# Fitting a minibinder to a phosphohexomutase domain

The surface this binder covers is a pair of helices and their neighboring loops, where aromatic and aliphatic side chains lie among charged ones. It belongs to an alpha-D-phosphohexomutase alpha/beta/alpha domain-containing protein from an Acidobacteriota bacterium.

Target sequence: MNIPIKFGTDGWRGVIADTFTFENVRYAAQATAEYFKTVEKTERAVFIGFDVRFQSSKFAHAAAEVFAGNGFRVVMMDRPYPTPYVSFEVRRRKFAGGIMITASHNPAIFNGFKVKAHFGGSATPAITAKIEEKIRGQTGEFPFFELPKKGIHPDHRAGEILQRAYEVAGRLGSDFKVQTEDRG

Starting binder, 91 residues: SGEEFKFFYALEDAYNEKDLNKTKKKLLKIMRGMKKYMKRVKSKVSKKQQRNYAHIEILLNDFIKKIDGLDKDEIEELIDVLFDLNKVIFQ

A model of the two together, with the target as the first chain:
């Protein structure tokens, strides 16, 4: 079986419903999950984002289902955000990596699948070669897909963010030192 | 929205800035911009979001007051908080 997935500098791009299909997104996600399992000193977690293009959120959800089925904790954007947001969240959360469903400036009939490495940058040619190798190793039996309600978490909650922000505000700029007492 | 992206890119620029004083100047501009944006759109958002805006304004005012005295580790923590507050502003 020839799976028409080839990563360029800015990820894999294809025409929606031609080469950029839900089936092919699942293949790309499975291969990427297999790669992310090899990334050391990171949480087994992935951050997934999408833009406003036709079906970007549904393609992102399909990718999320594959990652959840591979045992990843998945944090998914609750609305469209710019690509740098995915890069930043991967770095600060110390996730194995991220996925961004977008085709940047391509015509509207395109969508794309971008891999963000654990350091927040775009997947290097060495990384994409490893992912492509895993795609080529697929036999036409689908890698496992699991309906993924349990593995997908909203990106944020306002109340939790505000509570943390108040805690940080209370600590920042304090001259206060907690006197550590040597007591029994 | 375009304003959300503007603040995201400004925060990323501040995050990558190596000079602590330049970082502080960039963050001041961002926080003042966030306050100005919230004031401009307050009447157009839900009552729940208006309450969030009131909390964010209190927090931003405190951060603006303190920022000159913050060290590098505290500035990094502030940047993380500002990324999160930006998500709340535009939800």

The binder's first helix lies along the target's Arg79 to Phe88. Its third and fourth helices cover the stretch around the target's Leu162 to Leu172, and the fourth also reaches back to the first patch.

Every structure and every effect on binding here is a computational prediction, and none has been measured. Each round alters the incumbent, the best design so far, and is compared with it.

## Round 1: position 5

What is the predicted impact of methionine in place of Phe5? Binding strength is essentially unaffected, and the starting design remains the incumbent.

Either side chain rests on the target's Pro82 from the first helix. A flexible nonpolar chain apparently covers the proline as well as an aromatic ring does.

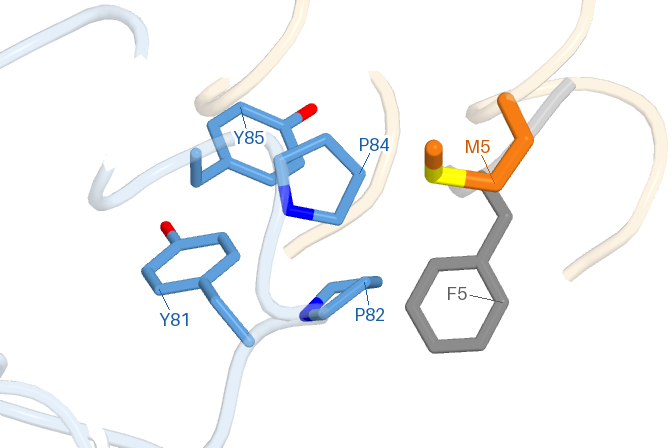
Methionine (orange) replaces Phe5 (gray) beside the target's Tyr81, Pro82, Pro84 and Tyr85 (blue). Dashes in these pictures mark polar contacts in a single prediction; a bond that most other predictions lack is treated as absent in the text.

## Round 2: positions 8, 56, 83 and 85

Suppose your budget covers only variants predicted to bind better. Does one with histidine in place of both Phe8 and Phe83, leucine in place of Ile56 and valine in place of Leu85 qualify? It doesn't; predicted binding falls sharply.

In the incumbent, Phe8 covers the target's Pro82 and Tyr85, Phe83 its Phe88, and Ile56 its Leu162, while Leu85 is peripheral. The variant cannot be placed reliably on the target. Polar histidines may suit these greasy spots poorly, but no single change can be blamed.

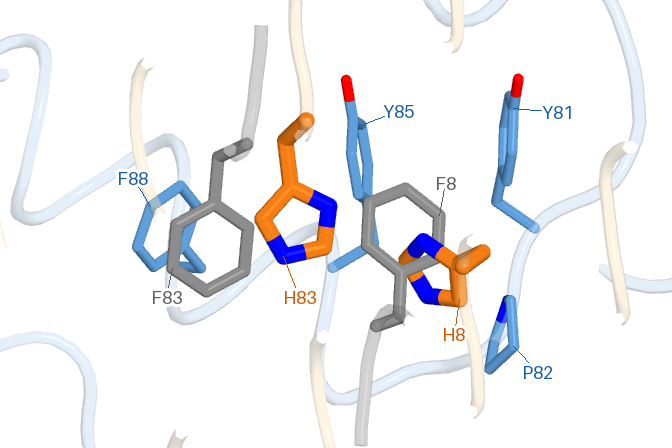
Histidines replace Phe8 and Phe83 near the target's Pro82, Tyr85 and Phe88.

## Round 3: positions 5, 58, 74 and 83

Up, down or flat: where does predicted binding go with methionine in place of both Phe5 and Phe83, arginine in place of Ile58 and glutamine in place of Glu74? Up. All four changes enter the incumbent.

Met83, in the fourth helix, keeps hold of the target's Phe88 and adds its Tyr85, perhaps because methionine can bend between rings. Arg58 only grazes the target's Tyr166 and Phe176. Gln74 stays against the target's Leu172 but gives up a hydrogen bond to its Gly173 backbone. Met5 made no difference alone, and the gain belongs to the set.

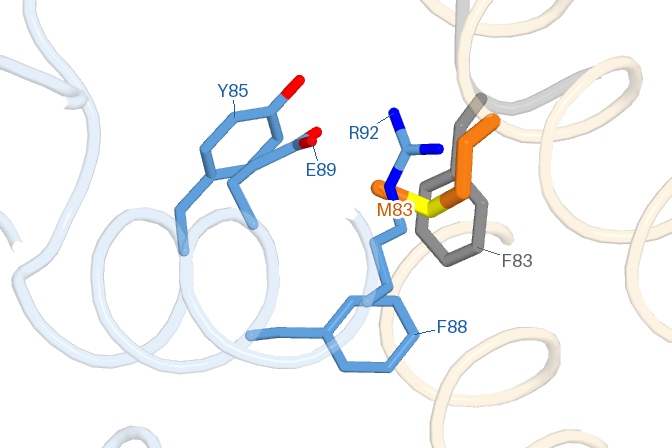
Methionine replaces Phe83 near the target's Tyr85 and Phe88.

## Round 4: position 15

Would ordering glutamate in place of Tyr15 give you a better predicted binder? No, an equivalent one, so the tyrosine stays.

This first-helix position trades packing on the target's Phe88 for a salt bridge to its Arg91. The new ion pair may offset the lost packing, which also includes Met83's contact with the target's Tyr85.

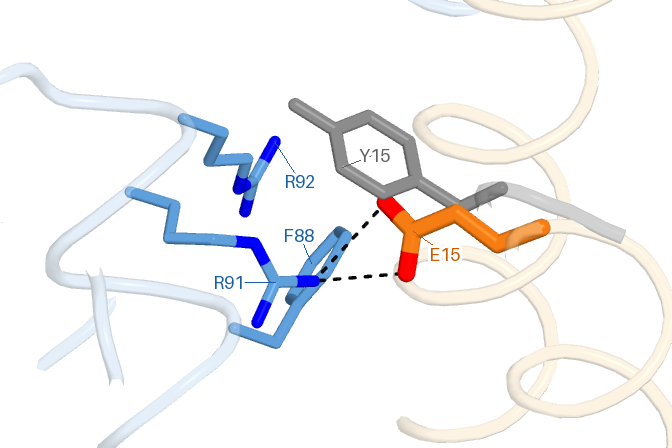
Glutamate replaces Tyr15 near the target's Phe88, Arg91 and Arg92.

## Round 5: positions 15, 48, 77 and 87

Do arginine in place of Tyr15, alanine in place of Lys48, lysine in place of Glu77 and tryptophan in place of Lys87 reduce predicted binding? Yes, they reduce it, and none is kept.

Arg15 brings a positive charge up to the target's Arg91, and Lys77 forfeits the salt bridge to its Arg171. Trp87 packs against the target's Tyr81, His156 and Ile161 but cannot pair with its Glu89 and Asp155 as lysine does. Position 48 makes no lasting contact either way. Poorer charge matching is a plausible cause.

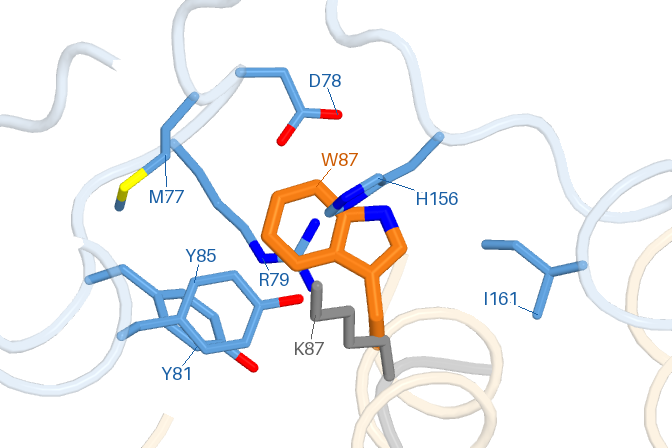
Tryptophan replaces Lys87 near the target's Tyr81, His156 and Ile161.

## Round 6: position 12

How does methionine in place of Glu12 affect predicted binding strength? It increases, and Met12 joins the incumbent.

The glutamate only brushes the target's Phe88 and Arg91, whereas methionine settles on Phe88. Along the same helix, Phe8 leaves that ring for the target's Tyr81 and Pro82, and Tyr9 also meets Pro82. Better nonpolar coverage seems to outweigh the loss of Lys87's salt bridge to the target's Glu89.

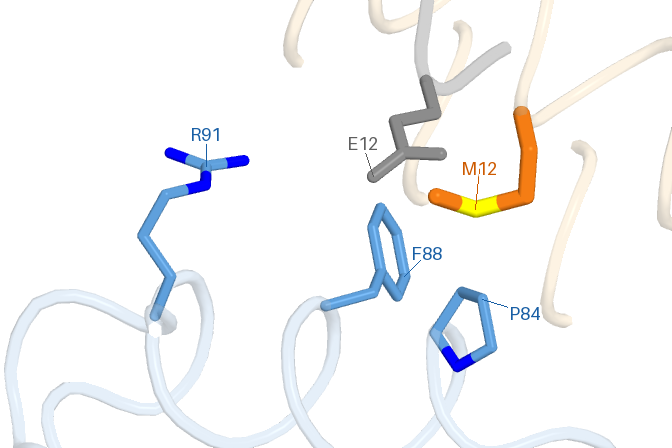
Methionine replaces Glu12 near the target's Pro84, Phe88 and Arg91.

## Round 7: position 91

If only predicted improvements earn a place in your budget, does leucine in place of Gln91 qualify? It doesn't; predicted binding is flat.

This is the binder's last residue, and both versions merely skim the target's Arg79 and Ala158. A hydrophobic side chain probably gains little where it has so little to bury against.

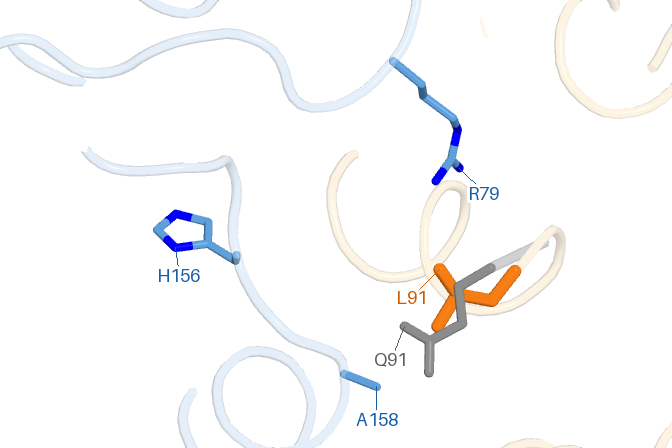
Leucine replaces Gln91 near the target's Arg79, His156 and Ala158.

## Round 8: positions 4, 5, 8 and 87

Is predicted binding up, down or flat with glutamine in place of Glu4, leucine in place of Met5, methionine in place of Phe8 and alanine in place of Lys87? Down, by a wide margin, so the incumbent stands.

Gln4 retains the hydrogen bond to the target's Tyr81 but loses the salt bridge to its Arg79. Leu5 packs as methionine does, while Met8 misses the target's Pro82 and Pro84. Ala87 loses all steady contact, including lysine's salt bridges to the target's Asp78 and Asp155. Any of these losses could contribute.

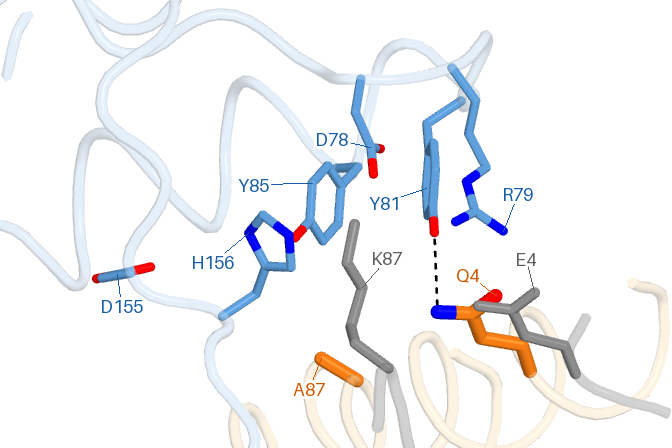
Alanine replaces Lys87 and glutamine replaces Glu4 near the target's Asp78, Arg79, Tyr81 and Asp155.

## Round 9: position 76

Would alanine in place of Glu76 buy you a better predicted binder? No, a comparable one, and the glutamate stays.

Although it sits in the fourth helix, which binds the target, this position makes no steady contact with either side chain. That probably explains the indifference.

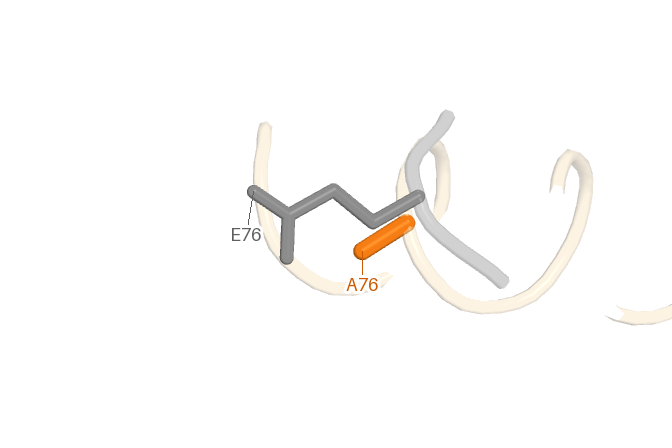
Alanine replaces Glu76, with no target residue close enough to be drawn.

## Round 10: position 4

Does aspartate in place of Glu4 reduce predicted binding? Yes, it reduces it greatly, and the change is dropped.

Aspartate still pairs with the target's Arg79 but, being one carbon shorter, no longer packs on or hydrogen-bonds to its Tyr81. Phe8 also loses that ring, and Lys87 shifts from the target's Asp78 toward its Tyr85 and Glu89. Charge alone seems insufficient; glutamate's reach may organize this whole corner.

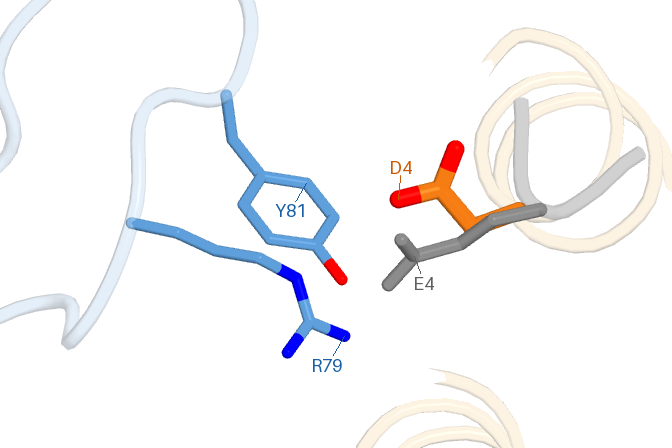
Aspartate replaces Glu4 beside the target's Arg79 and Tyr81.

## Round 11: position 87

What does arginine in place of Lys87 do to predicted binding strength? It decreases steeply, so the lysine is retained.

From the fourth helix, lysine pairs with the target's Asp78 and Asp155 and lies against its Tyr81 and His156. With arginine, only a backbone hydrogen bond to the target's Arg79 survives, and Phe8 loses the target's Tyr81 and Pro82. The broad guanidinium group may not fit where a slender amine does.

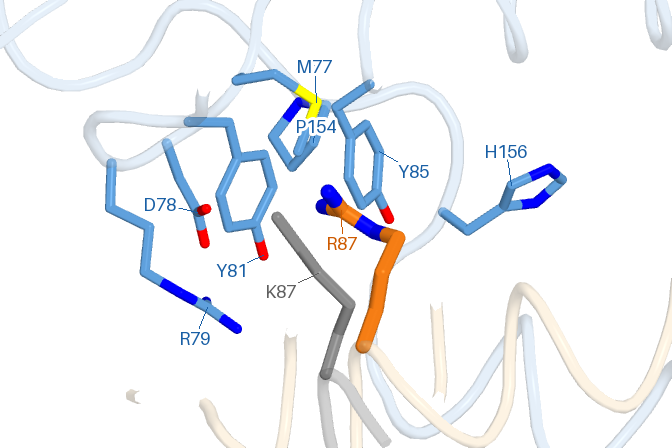
Arginine replaces Lys87 near the target's Asp78, Arg79, Tyr81 and His156.

## Round 12: position 13

On a budget reserved for predicted gains, does serine in place of Asp13 qualify? It qualifies; predicted binding goes up, and Ser13 is carried forward.

Neither side chain at this first-helix position steadily touches the target, so the contacts do not explain the result.

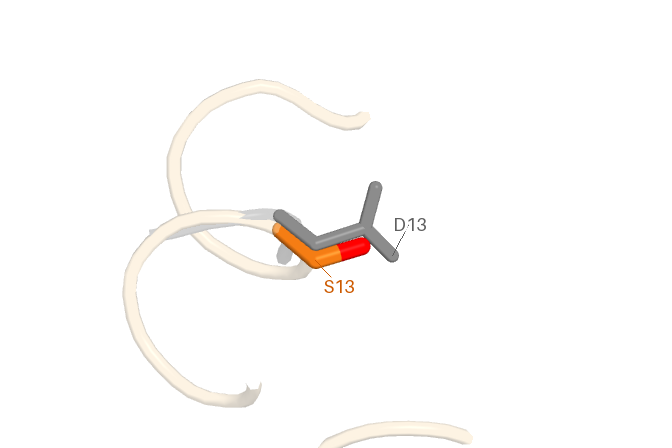
Serine replaces Asp13, with no target residue near enough to be shown.

## Round 13: positions 8, 15, 62 and 90

Up, down or flat: what is predicted for tyrosine in place of both Phe8 and Phe90, phenylalanine in place of Tyr15 and glutamate in place of Asp62? Far down, leaving the incumbent as it is.

Tyr8 gains a hydrogen bond to the target's Tyr85 backbone but stops packing on its Tyr81, Pro82 and Pro84. Phe15 loses a hydrogen bond to the target's Arg91, and Lys87 parts from its Asp78. Glu62 keeps aspartate's contacts with the target's Ser174 and Phe176, and position 90 is marginal. The added hydroxyl at position 8 is a reasonable suspect, though it is not tested alone.

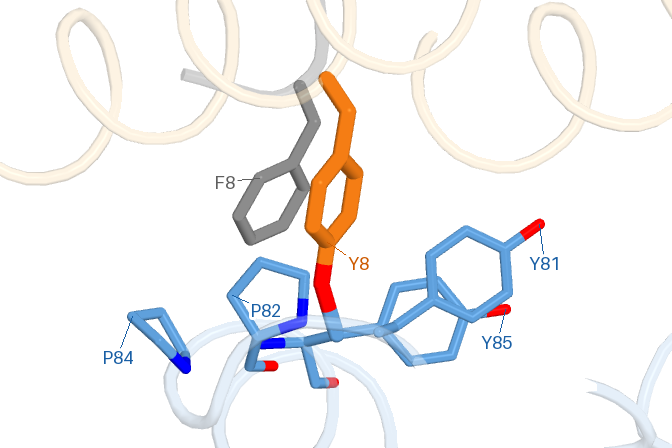
Tyrosine replaces Phe8 beside the target's Tyr81, Pro82, Pro84 and Tyr85.

## Round 14: position 63

Would you get a better predicted binder by ordering tyrosine in place of Phe63? No, an equivalent one, and Phe63 remains.

Both rings pack from the third helix onto the target's Ala169 and Leu172. Tyrosine adds a hydrogen bond to the target's Ala165 backbone, which may only repay the cost of taking its hydroxyl out of water.

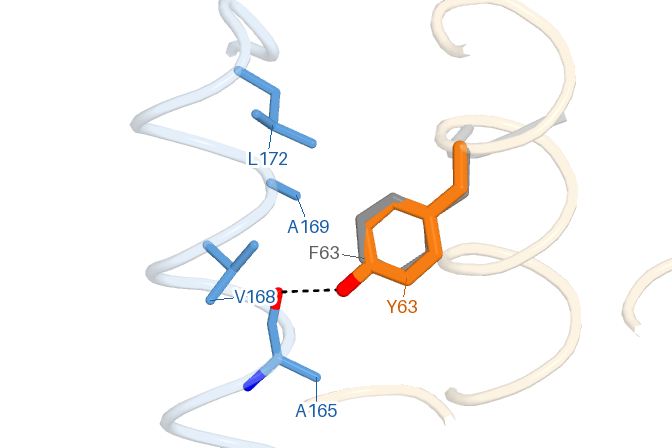
Tyrosine replaces Phe63 near the target's Ala165, Ala169 and Leu172.

## Round 15: positions 66, 74, 77 and 87

Is predicted binding reduced by methionine in place of Lys66, tryptophan in place of Gln74, phenylalanine in place of Glu77 and threonine in place of Lys87? Yes, severely, and all four are discarded.

No dependable bound arrangement emerges. In the incumbent, Lys66 and Gln74 flank the target's Leu172, Glu77 pairs with its Arg171, and Lys87 with its Asp78 and Asp155. Removing those charge pairs while adding bulky rings could account for the drop.

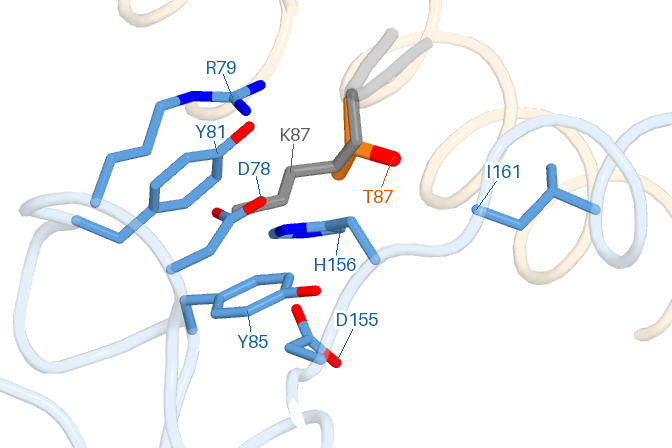
Threonine replaces Lys87 near the target's Asp78, Tyr81, Asp155 and His156.

## Round 16: position 5

What impact is predicted for phenylalanine in place of Met5? Binding strength is about the same, so methionine stays.

Both side chains now lie against the target's Tyr81 and Pro82. This reversal agrees with round 1: the spot appears content with either nonpolar shape.

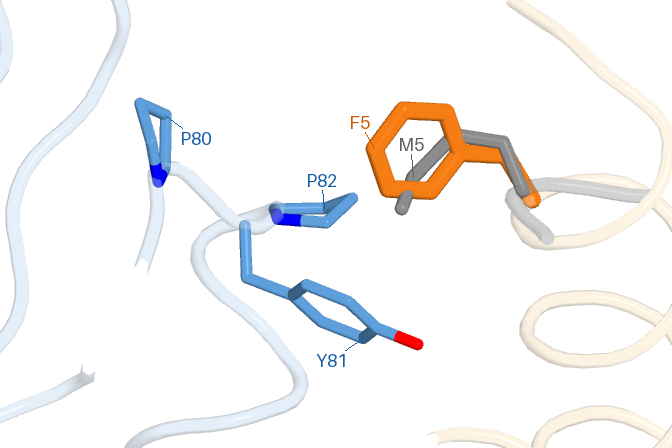
Phenylalanine replaces Met5 beside the target's Pro80, Tyr81 and Pro82.

## Round 17: position 15

Does phenylalanine in place of Tyr15 qualify for a budget limited to predicted improvements? It doesn't; predicted binding stays level.

The ring still packs on the target's Phe88 and Arg91, and only the hydrogen bond to Arg91 disappears. That bond appears dispensable, suggesting that the decline in round 13 involves the other changes.

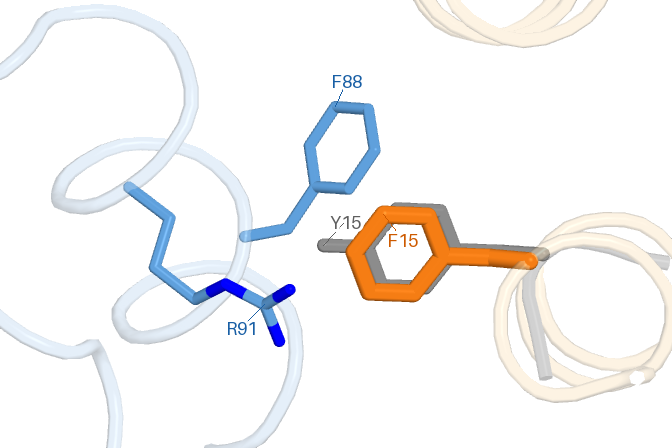
Phenylalanine replaces Tyr15 beside the target's Phe88 and Arg91.

## Round 18: positions 59, 84, 86 and 90

Does predicted binding go up, down or stay flat with tryptophan in place of Asp84 and tyrosine in place of each of Leu59, Asn86 and Phe90? Down, heavily, and the incumbent holds.

The variant has no trustworthy placement on the target. In the incumbent, Leu59 fits against the target's Ala165 and Tyr166, and Asp84 pairs with its Arg92 and Arg164; Asn86 and Phe90 are at the fringe. Crowding and lost salt bridges are both plausible causes.

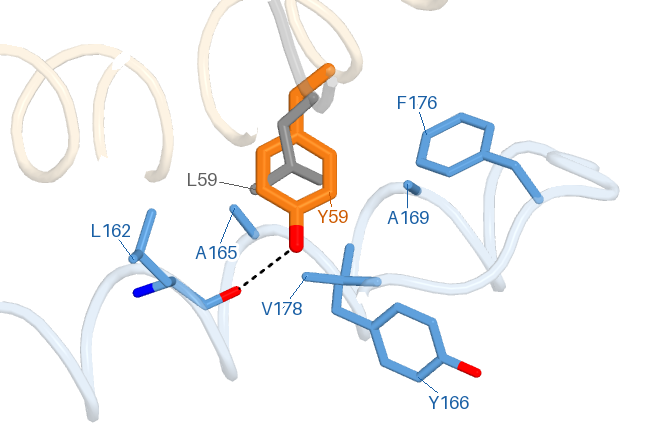
Tyrosine replaces Leu59 near the target's Leu162, Ala165, Tyr166 and Ala169.

## The resulting design

The best design is the incumbent from round 12: SGEEMKFFYALMSAYNEKDLNKTKKKLLKIMRGMKKYMKRVKSKVSKKQQRNYAHIERLLNDFIKKIDGLDKDQIEELIDVLMDLNKVIFQ

It differs from the start by Met5, Met12, Ser13, Arg58, Gln74 and Met83. It is predicted to bind far better, and its interface is modelled with confidence.

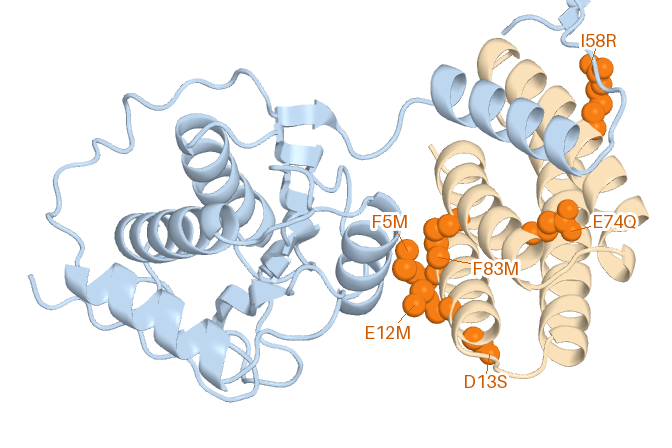
The whole final complex, with the target pale blue, the binder pale orange and side chains that differ from the start as orange spheres.

## What this target wants

The predictions favor nonpolar cover over the target's Tyr81, Pro82, Tyr85 and Phe88. On the binder, that means methionine at 12, methionine or phenylalanine at 5, and the Phe8 and Met83 of the best design. Every variant replacing Phe8 fares much worse, though always with other changes present. Position 15 is more forgiving, accepting tyrosine, phenylalanine or, in an earlier incumbent, glutamate.

They also favor charges of exactly the right shape. Keep Glu4, which reaches the target's Arg79 and Tyr81, and Lys87, which reaches its Asp78 and Asp155. Even aspartate at 4 or arginine at 87 carries a large predicted cost.

Across the target's Leu162 to Leu172, the modelled interface rests on the binder's His55, Ile56, Leu59, Phe63, Leu70, Val81 and Val88, with tyrosine tolerated at 63. Around them, Arg58 pairs with the target's Asp182, Glu77 with its Arg171, and Asp84 with its Arg92 and Arg164. Apart from 63, none of these positions is tested alone.

Finally, the predictions favor serine over aspartate at 13, for no visible reason. They discourage combinations that trade salt bridges for bulky aromatics or face the target's arginines with new positive charges.